The target is small ribosomal subunit protein uS10 from Mycoplasma pneumoniae.

Target sequence: MNAANAVKYPELKIKLESYDSTLLDLTTKKIVEVVKGVDVKIKGPLPLPTKKEVITIIRSPHVDKASREQFEKNRHKRLMILVDVNQGAIDSLKRIKIPVGVTLRFSK

Starting binder: DNYSEKQIYDLFKFFMDKMDYYEEEAIENVHDEESYEEAMEIQSERVINLAAKKFKGISKKDIRRLFRIFMEENQ

The predicted pose of the binder on its target:
């Protein structure tokens, strides 16, 4: 077997995060389309629990409930798993343009 | 329910912090849709058990019920 065509990662996990769930799901669809063109199996996308982030803005040094403002940001997360990843698949994934506002992390 | 707003807030914050803290460990055990369900269940049970140890004023039965509500709101 040629080392260039050998499986480099039997399993590669992709964690995607965004405050915009529509953008996140669009990005997962792009990844699915790209991997359909290569010899890679894909599992997911699988949802992970949303992280709610509450940001309180204090307008006055003498804070009471009526003067506080709260902002809620929801960080949405998806997990995808690629199986039998070779260098060709990695190269194809690198060409995917990730929208601003989506973060993507790999783990084994 | 008979629990104060502060109790519920503190409990839900604890759920959120612990689910986030253990997320990477749970992901290590996910390989497909079947193992995903199992990993999420194991992570959830761990967080429920930790909450039961920390929040003695709330029964474990109610902690489990409230965790289910928490997860539905954060899916």
């Amino acid at each position: 077997m040629n080392a260039a065509n050998a499986v480099k990662y039997p399993e590669l996990k992709i964690k995607l995060e965004s405050y915009d769930s529509t953008l996140l799901d669009l990005t997962t669809k792009k990844i699915v389309e790209v991997v359909k063109g290569v010899d890679v199996k894909i599992k997911g996308p699988l949802p992970l629990p949303t992280k709610k982030e509450v940001i309180t803005i204090i307008r006055s040094p003498h804070v009471d409930k009526a003067s506080r403002e709260q902002f809620e940001k929801n960080r949405h997360k998806r997990l995808m798993i690629l199986v039998d990843v070779n260098q060709g698949a990695i190269d194809s994934l690198k060409r995917i343009k990730i929208p601003v506002g989506v973060t993507l992390r790999f783990s084994k | 329910d008979n629990y104060s707003e502060k109790q519920i807030y503190d409990l839900f914050k604890f759920f959120m912090d612990k689910m986030d803290y253990y997320e990477e460990e749970a992901i290590e055990n996910v390989h497909d849709e079947e193992s995903y369900e199992e990993a999420m269940e194991i992570q959830s049970e761990r967080v429920i058990n930790l909450a039961a140890k920390k929040f003695k004023g709330i029964s474990k039965k109610d902690i489990r019920r409230l965790f289910r509500i928490f997860m539905e709101e954060n899916q």

All structures here, and all judgments of whether a swap strengthens, weakens or preserves binding, are computed rather than measured.

## Candidate 1

Q: What do D20E and Y22L, both in helix 1, do to the starting binder, our first reference?

A: The predicted effect is negative. Binder E20 keeps the salt bridge to target K77 and adds bridges to K51 and R75, but binder V30 loses touch with target I81. Position 22 has no consistent target contact either way, so the contacts do not readily explain the result.

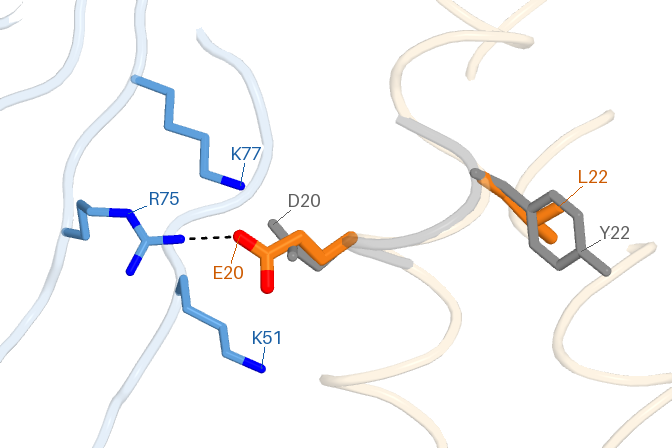
D20E and Y22L with target K51, R75 and K77, the old binder overlaid on the new pose (old side chains gray, new ones orange, target residues blue). Each close-up shows one of several predicted models, with close polar atoms joined by dashes; the description keeps to bonds found in a majority of the models.

## Candidate 2

Q: How do M16Q in helix 1 and E73F in helix 3 fare?

A: The calculation disfavors them. Binder Q16 trades methionine's packing against target K51 and K52 for a hydrogen bond to the K52 backbone, while binder F73 settles against that same lysine. Binder D17 loses its salt bridge to target K51 as binder D20 gains one. Either swap could be responsible.

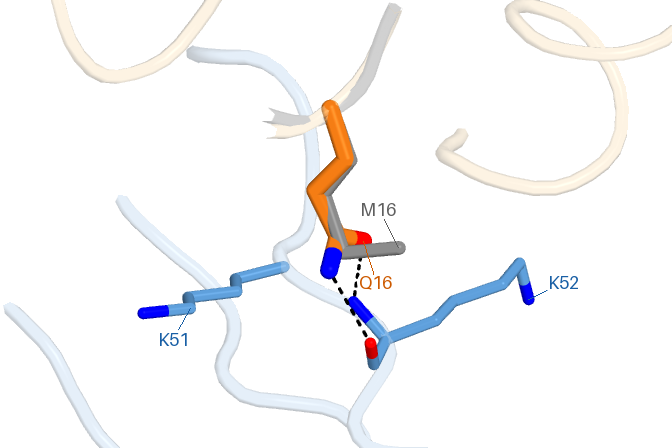
M16Q with target K51 and K52, the old binder overlaid on the new pose.

## Candidate 3

Q: What follows from M19W in helix 1 and V30M in the adjoining loop?

A: The modelled interface deteriorates sharply, and the binder cannot be placed reliably. In the reference, M19 only grazes target P49, while binder V30 rests against target L79 and I81. Larger side chains may fit poorly at either site.

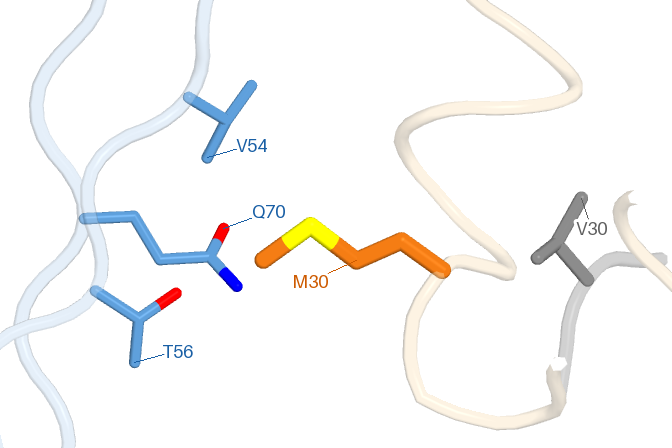
V30M with target V54, T56 and Q70, the old binder overlaid on the new pose.

## Candidate 4

Q: What about N29W in helix 1, V30L and H31F in the loop, and N74W in helix 3?

A: These swaps are predicted to impair binding greatly, leaving no dependable pose. In the reference, H31 hydrogen-bonds to target E11, which a phenylalanine side chain cannot do. That may contribute, as may the added bulk elsewhere.

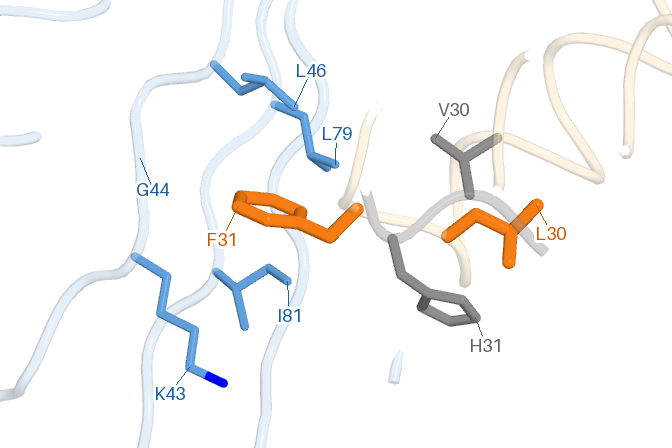
H31F and V30L with target K43, G44, L46, L79 and I81, the old binder overlaid on the new pose.

## Candidate 5

Q: What happens when M16N accompanies D20E in helix 1?

A: The modelled interface improves, and this becomes the reference. Binder N16 stays against target K51 and hydrogen-bonds to the K52 backbone. Binder E20, longer than aspartate, reaches target K51 and R75 as well as K77, plausibly suiting this basic patch. The same bridges appear in the disfavored candidate 1, so the accompanying swap seems to matter.

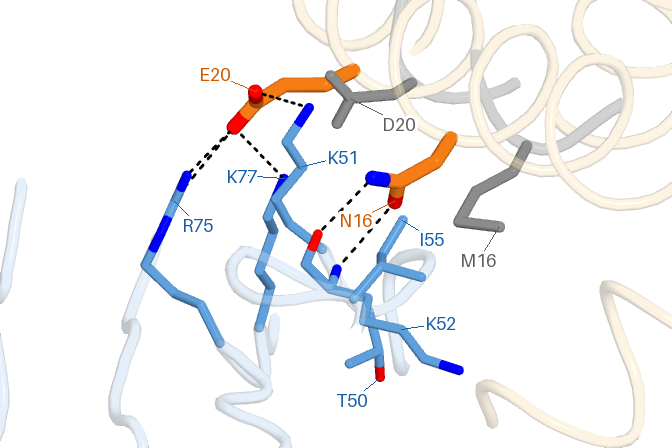
D20E and M16N with target T50, K51, K52, I55, R75 and K77.

## Candidate 6

Q: How do N16D in helix 1 and Y36L in helix 2 compare with the reference?

A: They are disfavored by the calculation. Binder D16 adds a salt bridge to target K51. Binder L36 still touches target L46, but loses tyrosine's packing against target P47 and the hydrogen bond to its backbone. Binder K13 also approaches the like-charged target K51. These costs may outweigh the new bridge.

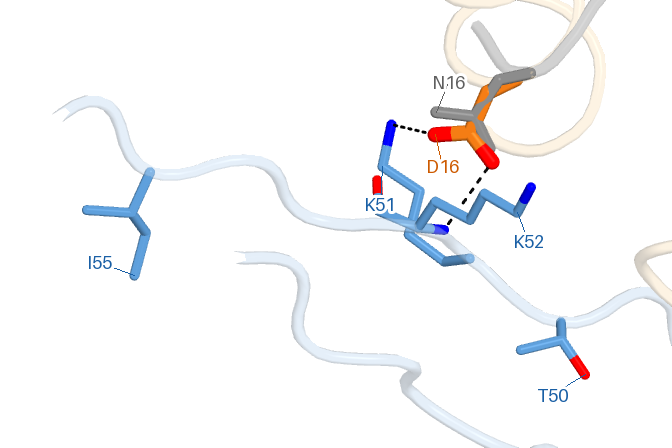
N16D with target T50, K51, K52 and I55.

## Candidate 7

Q: What is the effect of Y36F with Q75Y at the binder's C-terminus?

A: The predicted effect is strongly negative. Binder F36 lacks the hydroxyl that bonds to the backbone of target P47 and, in a shifted pose, lies against target L48 and P49. Binder Y75 picks up target P49 and K51, while binder D17 loses its salt bridge. The hydroxyl may help position the binder, though neither swap is tested alone.

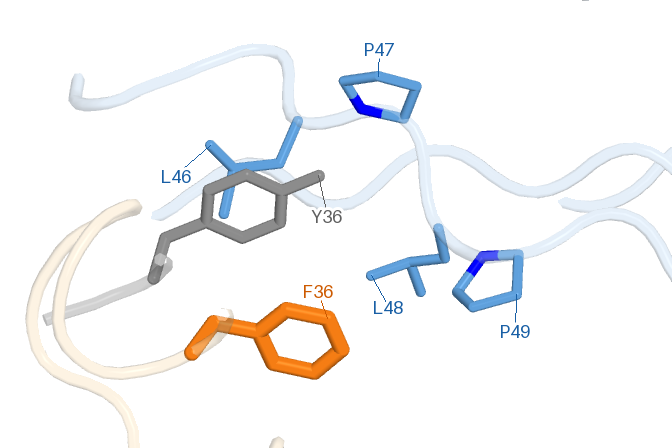
Y36F with target L46, P47, L48 and P49.

## Candidate 8

Q: What if I27Q and N29Y in helix 1 join H31N and Y36F?

A: The calculation heavily disfavors the set and finds no trustworthy placement. In the reference, I27 nestles against target K15, L48 and L79. Polar glutamine probably suits that largely nonpolar surface less well, and binder position 36 again loses its hydroxyl.

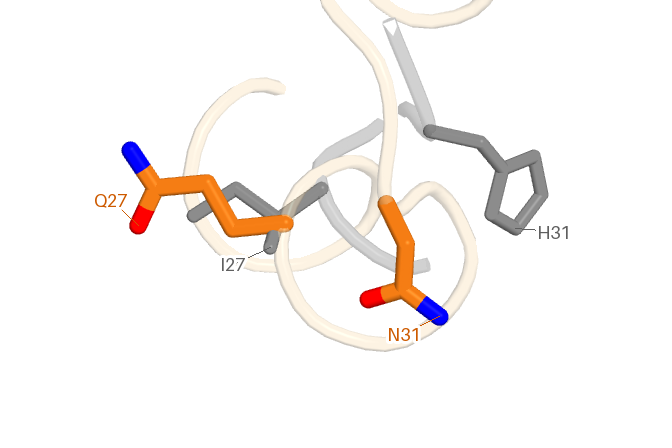
I27Q and H31N, the old binder overlaid on the new pose.

## Candidate 9

Q: What comes of F15I and E24D in helix 1, K53R in helix 2 and I63V in helix 3?

A: They are predicted to improve binding slightly, and all enter the reference. Binder D24 retains the salt bridge to target K15 and adds one to R105, while binder M40 gains contact with target L48. The other swapped positions make no lasting target contact, so E24D is a plausible but unproven contributor.

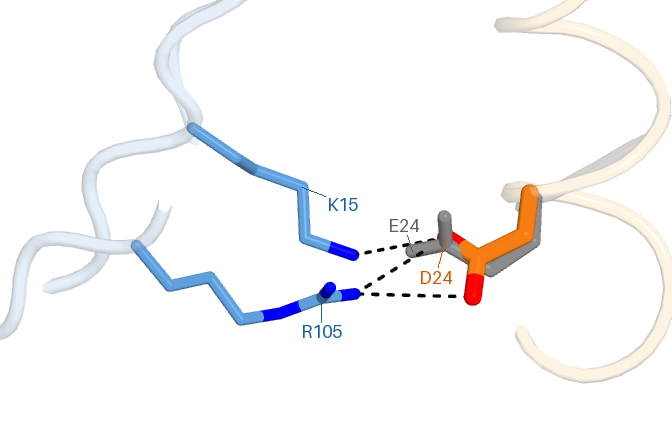
E24D with target K15 and R105.

## Candidate 10

Q: How does the binder respond to E37K and Q43L in helix 2?

A: The predicted effect is slightly positive, and both swaps carry forward. Binder position 37 has no stable target contact, and position 43 only brushes target P49 before and after. Binder I27 gains packing against target K15, but the swapped residues' own contacts do not explain the improvement.

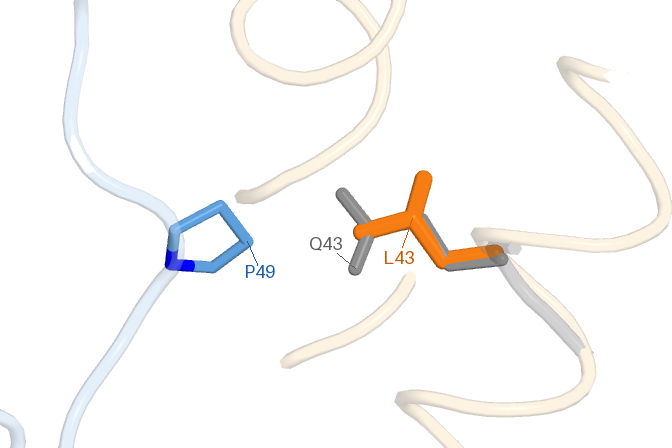
Q43L with target P49.

## Candidate 11

Q: Where do E20W in helix 1 and N74L in helix 3 lead?

A: The modelled interface deteriorates greatly. Binder W20 lies against target K51, R75 and K77 but cannot form glutamate's salt bridges. Binder L74 touches target T50 and K52, losing the hydrogen bond to T50. Packing seems a poor substitute for these polar interactions.

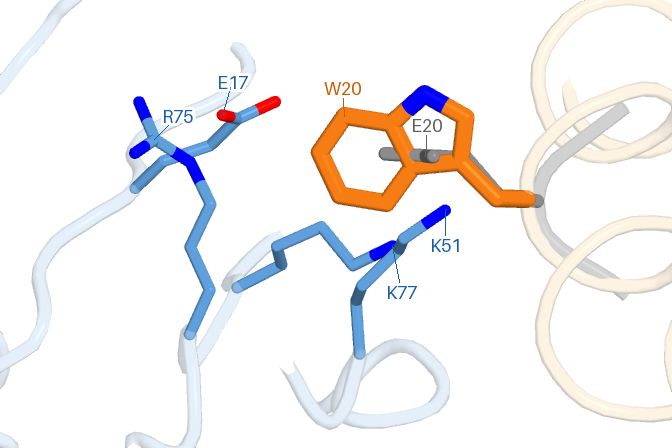
E20W with target E17, K51, R75 and K77.

## Candidate 12

Q: What do D24K and I27D do in helix 1?

A: They are predicted to impair binding severely, and the pose becomes uncertain. D24K puts a positive charge where the reference pairs with target K15 and R105. I27D puts a charge where it meets target L48 and L79. Repulsion and lost hydrophobic packing are both reasonable explanations.

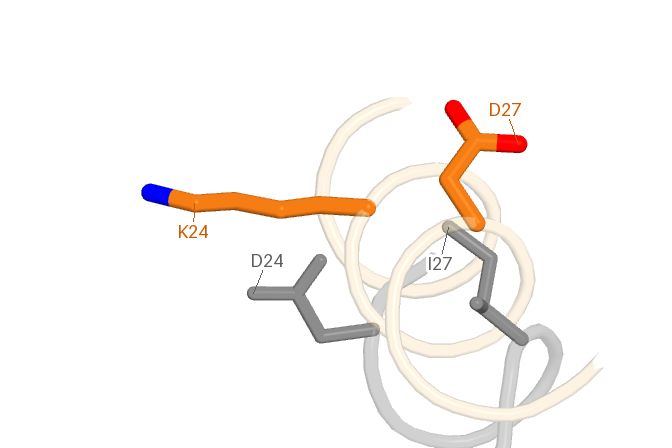
I27D and D24K, the old binder overlaid on the new pose.

## Candidate 13

Q: How are D32E in the loop and M40V in helix 2 judged?

A: The pair is strongly disfavored by the calculation. Binder residue 32 only skims target K43 and I81 in either form. Binder V40, however, loses methionine's contacts with target L48 and P49, and binder I27 also parts from target L48. Valine may be too short for this hydrophobic loop.

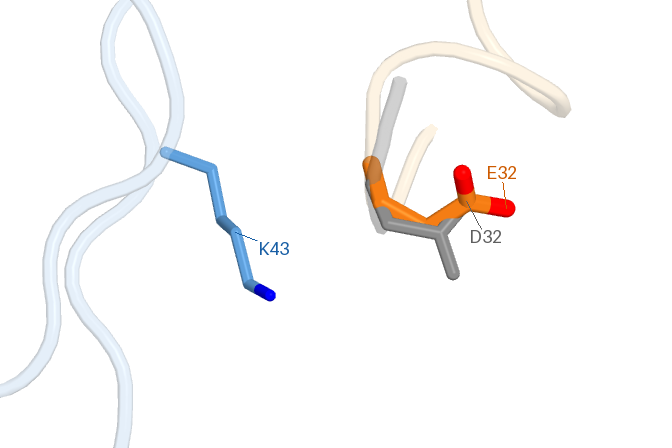
D32E with target K43.

## Candidate 14

Q: What results from E20D in helix 1 and V30K in the loop?

A: The predicted effect is very negative, with no reliable pose. Aspartate at binder position 20 is compatible with the starting pose, so suspicion falls more on V30K, which brings a charge to where valine meets target L79. The effects are not separated, however.

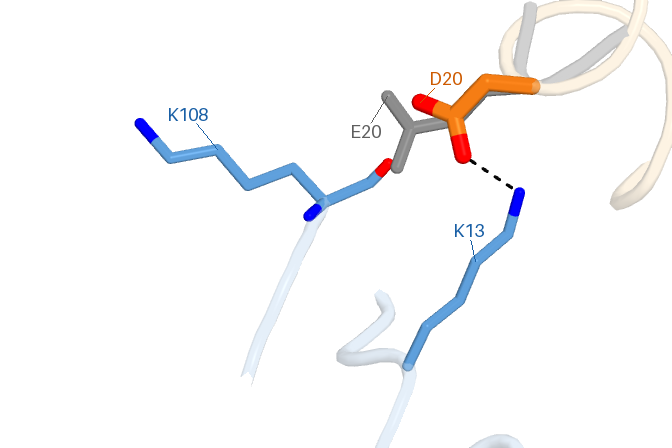
E20D with target K13 and K108, the old binder overlaid on the new pose.

## Candidate 15

Q: What about N16Q and D24E in helix 1, H31K in the loop and M71E in helix 3?

A: The calculation strongly disfavors them and cannot settle on a placement. In the reference, N16 bonds to the backbone of target K52, D24 pairs with target K15 and R105, H31 bonds to target E11, and M71 covers target P49. Disturbing any of these could contribute.

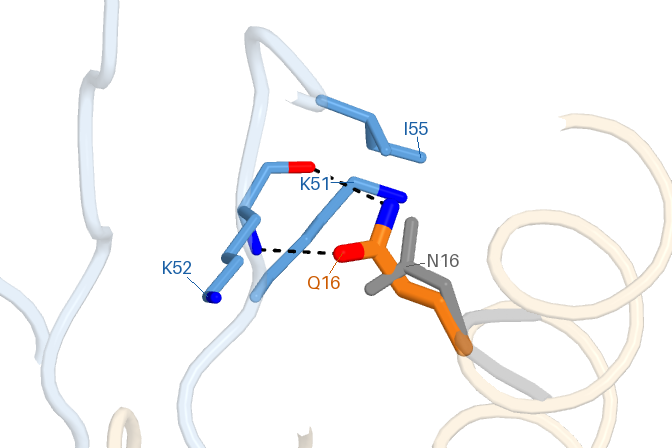
N16Q with target K51, K52 and I55, the old binder overlaid on the new pose.

## What the predictions favor

Candidate 10 is the best design overall, with predicted binding far better than that of the starting binder.

Final binder: DNYSEKQIYDLFKFINDKMEYYEDEAIENVHDEESYKEAMEILSERVINLAARKFKGISKKDVRRLFRIFMEENQ

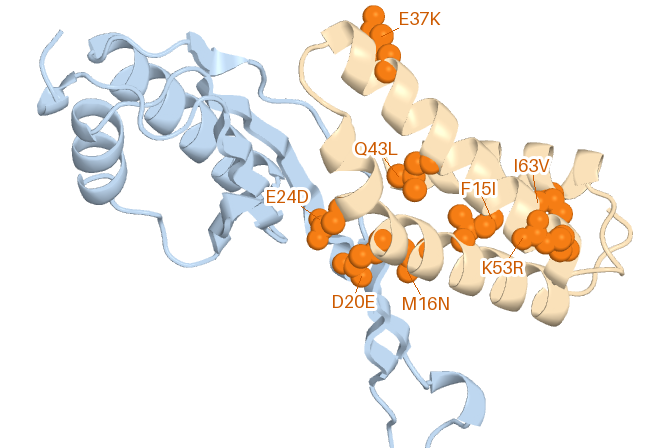
The final complex, with the target pale blue, the binder pale orange and side chains that differ from the start as orange spheres.

The predictions favor an acidic binder helix 1 facing the target's basic side chains: D17 at target K51, E20 at target K51, R75 and K77, E23 at target K15 and K77, and D24 at target K15 and R105. A short polar N16 on the binder adds a hydrogen bond to the backbone of target K52.

Nonpolar binder residues cover the hydrophobic patches: I27 and V30 around target L79, and M19, M40 and M71 around target P49. Binder Y36 offers both a ring and a hydroxyl to target P47, while binder H31 hydrogen-bonds to target E11.

Because every candidate combines swaps, lessons about single positions remain inferences. On the binder, the calculations argue against removing the negative charge at 20 or 24, placing polar or charged residues at 27, enlarging V30, replacing H31 or Y36, and shortening M40.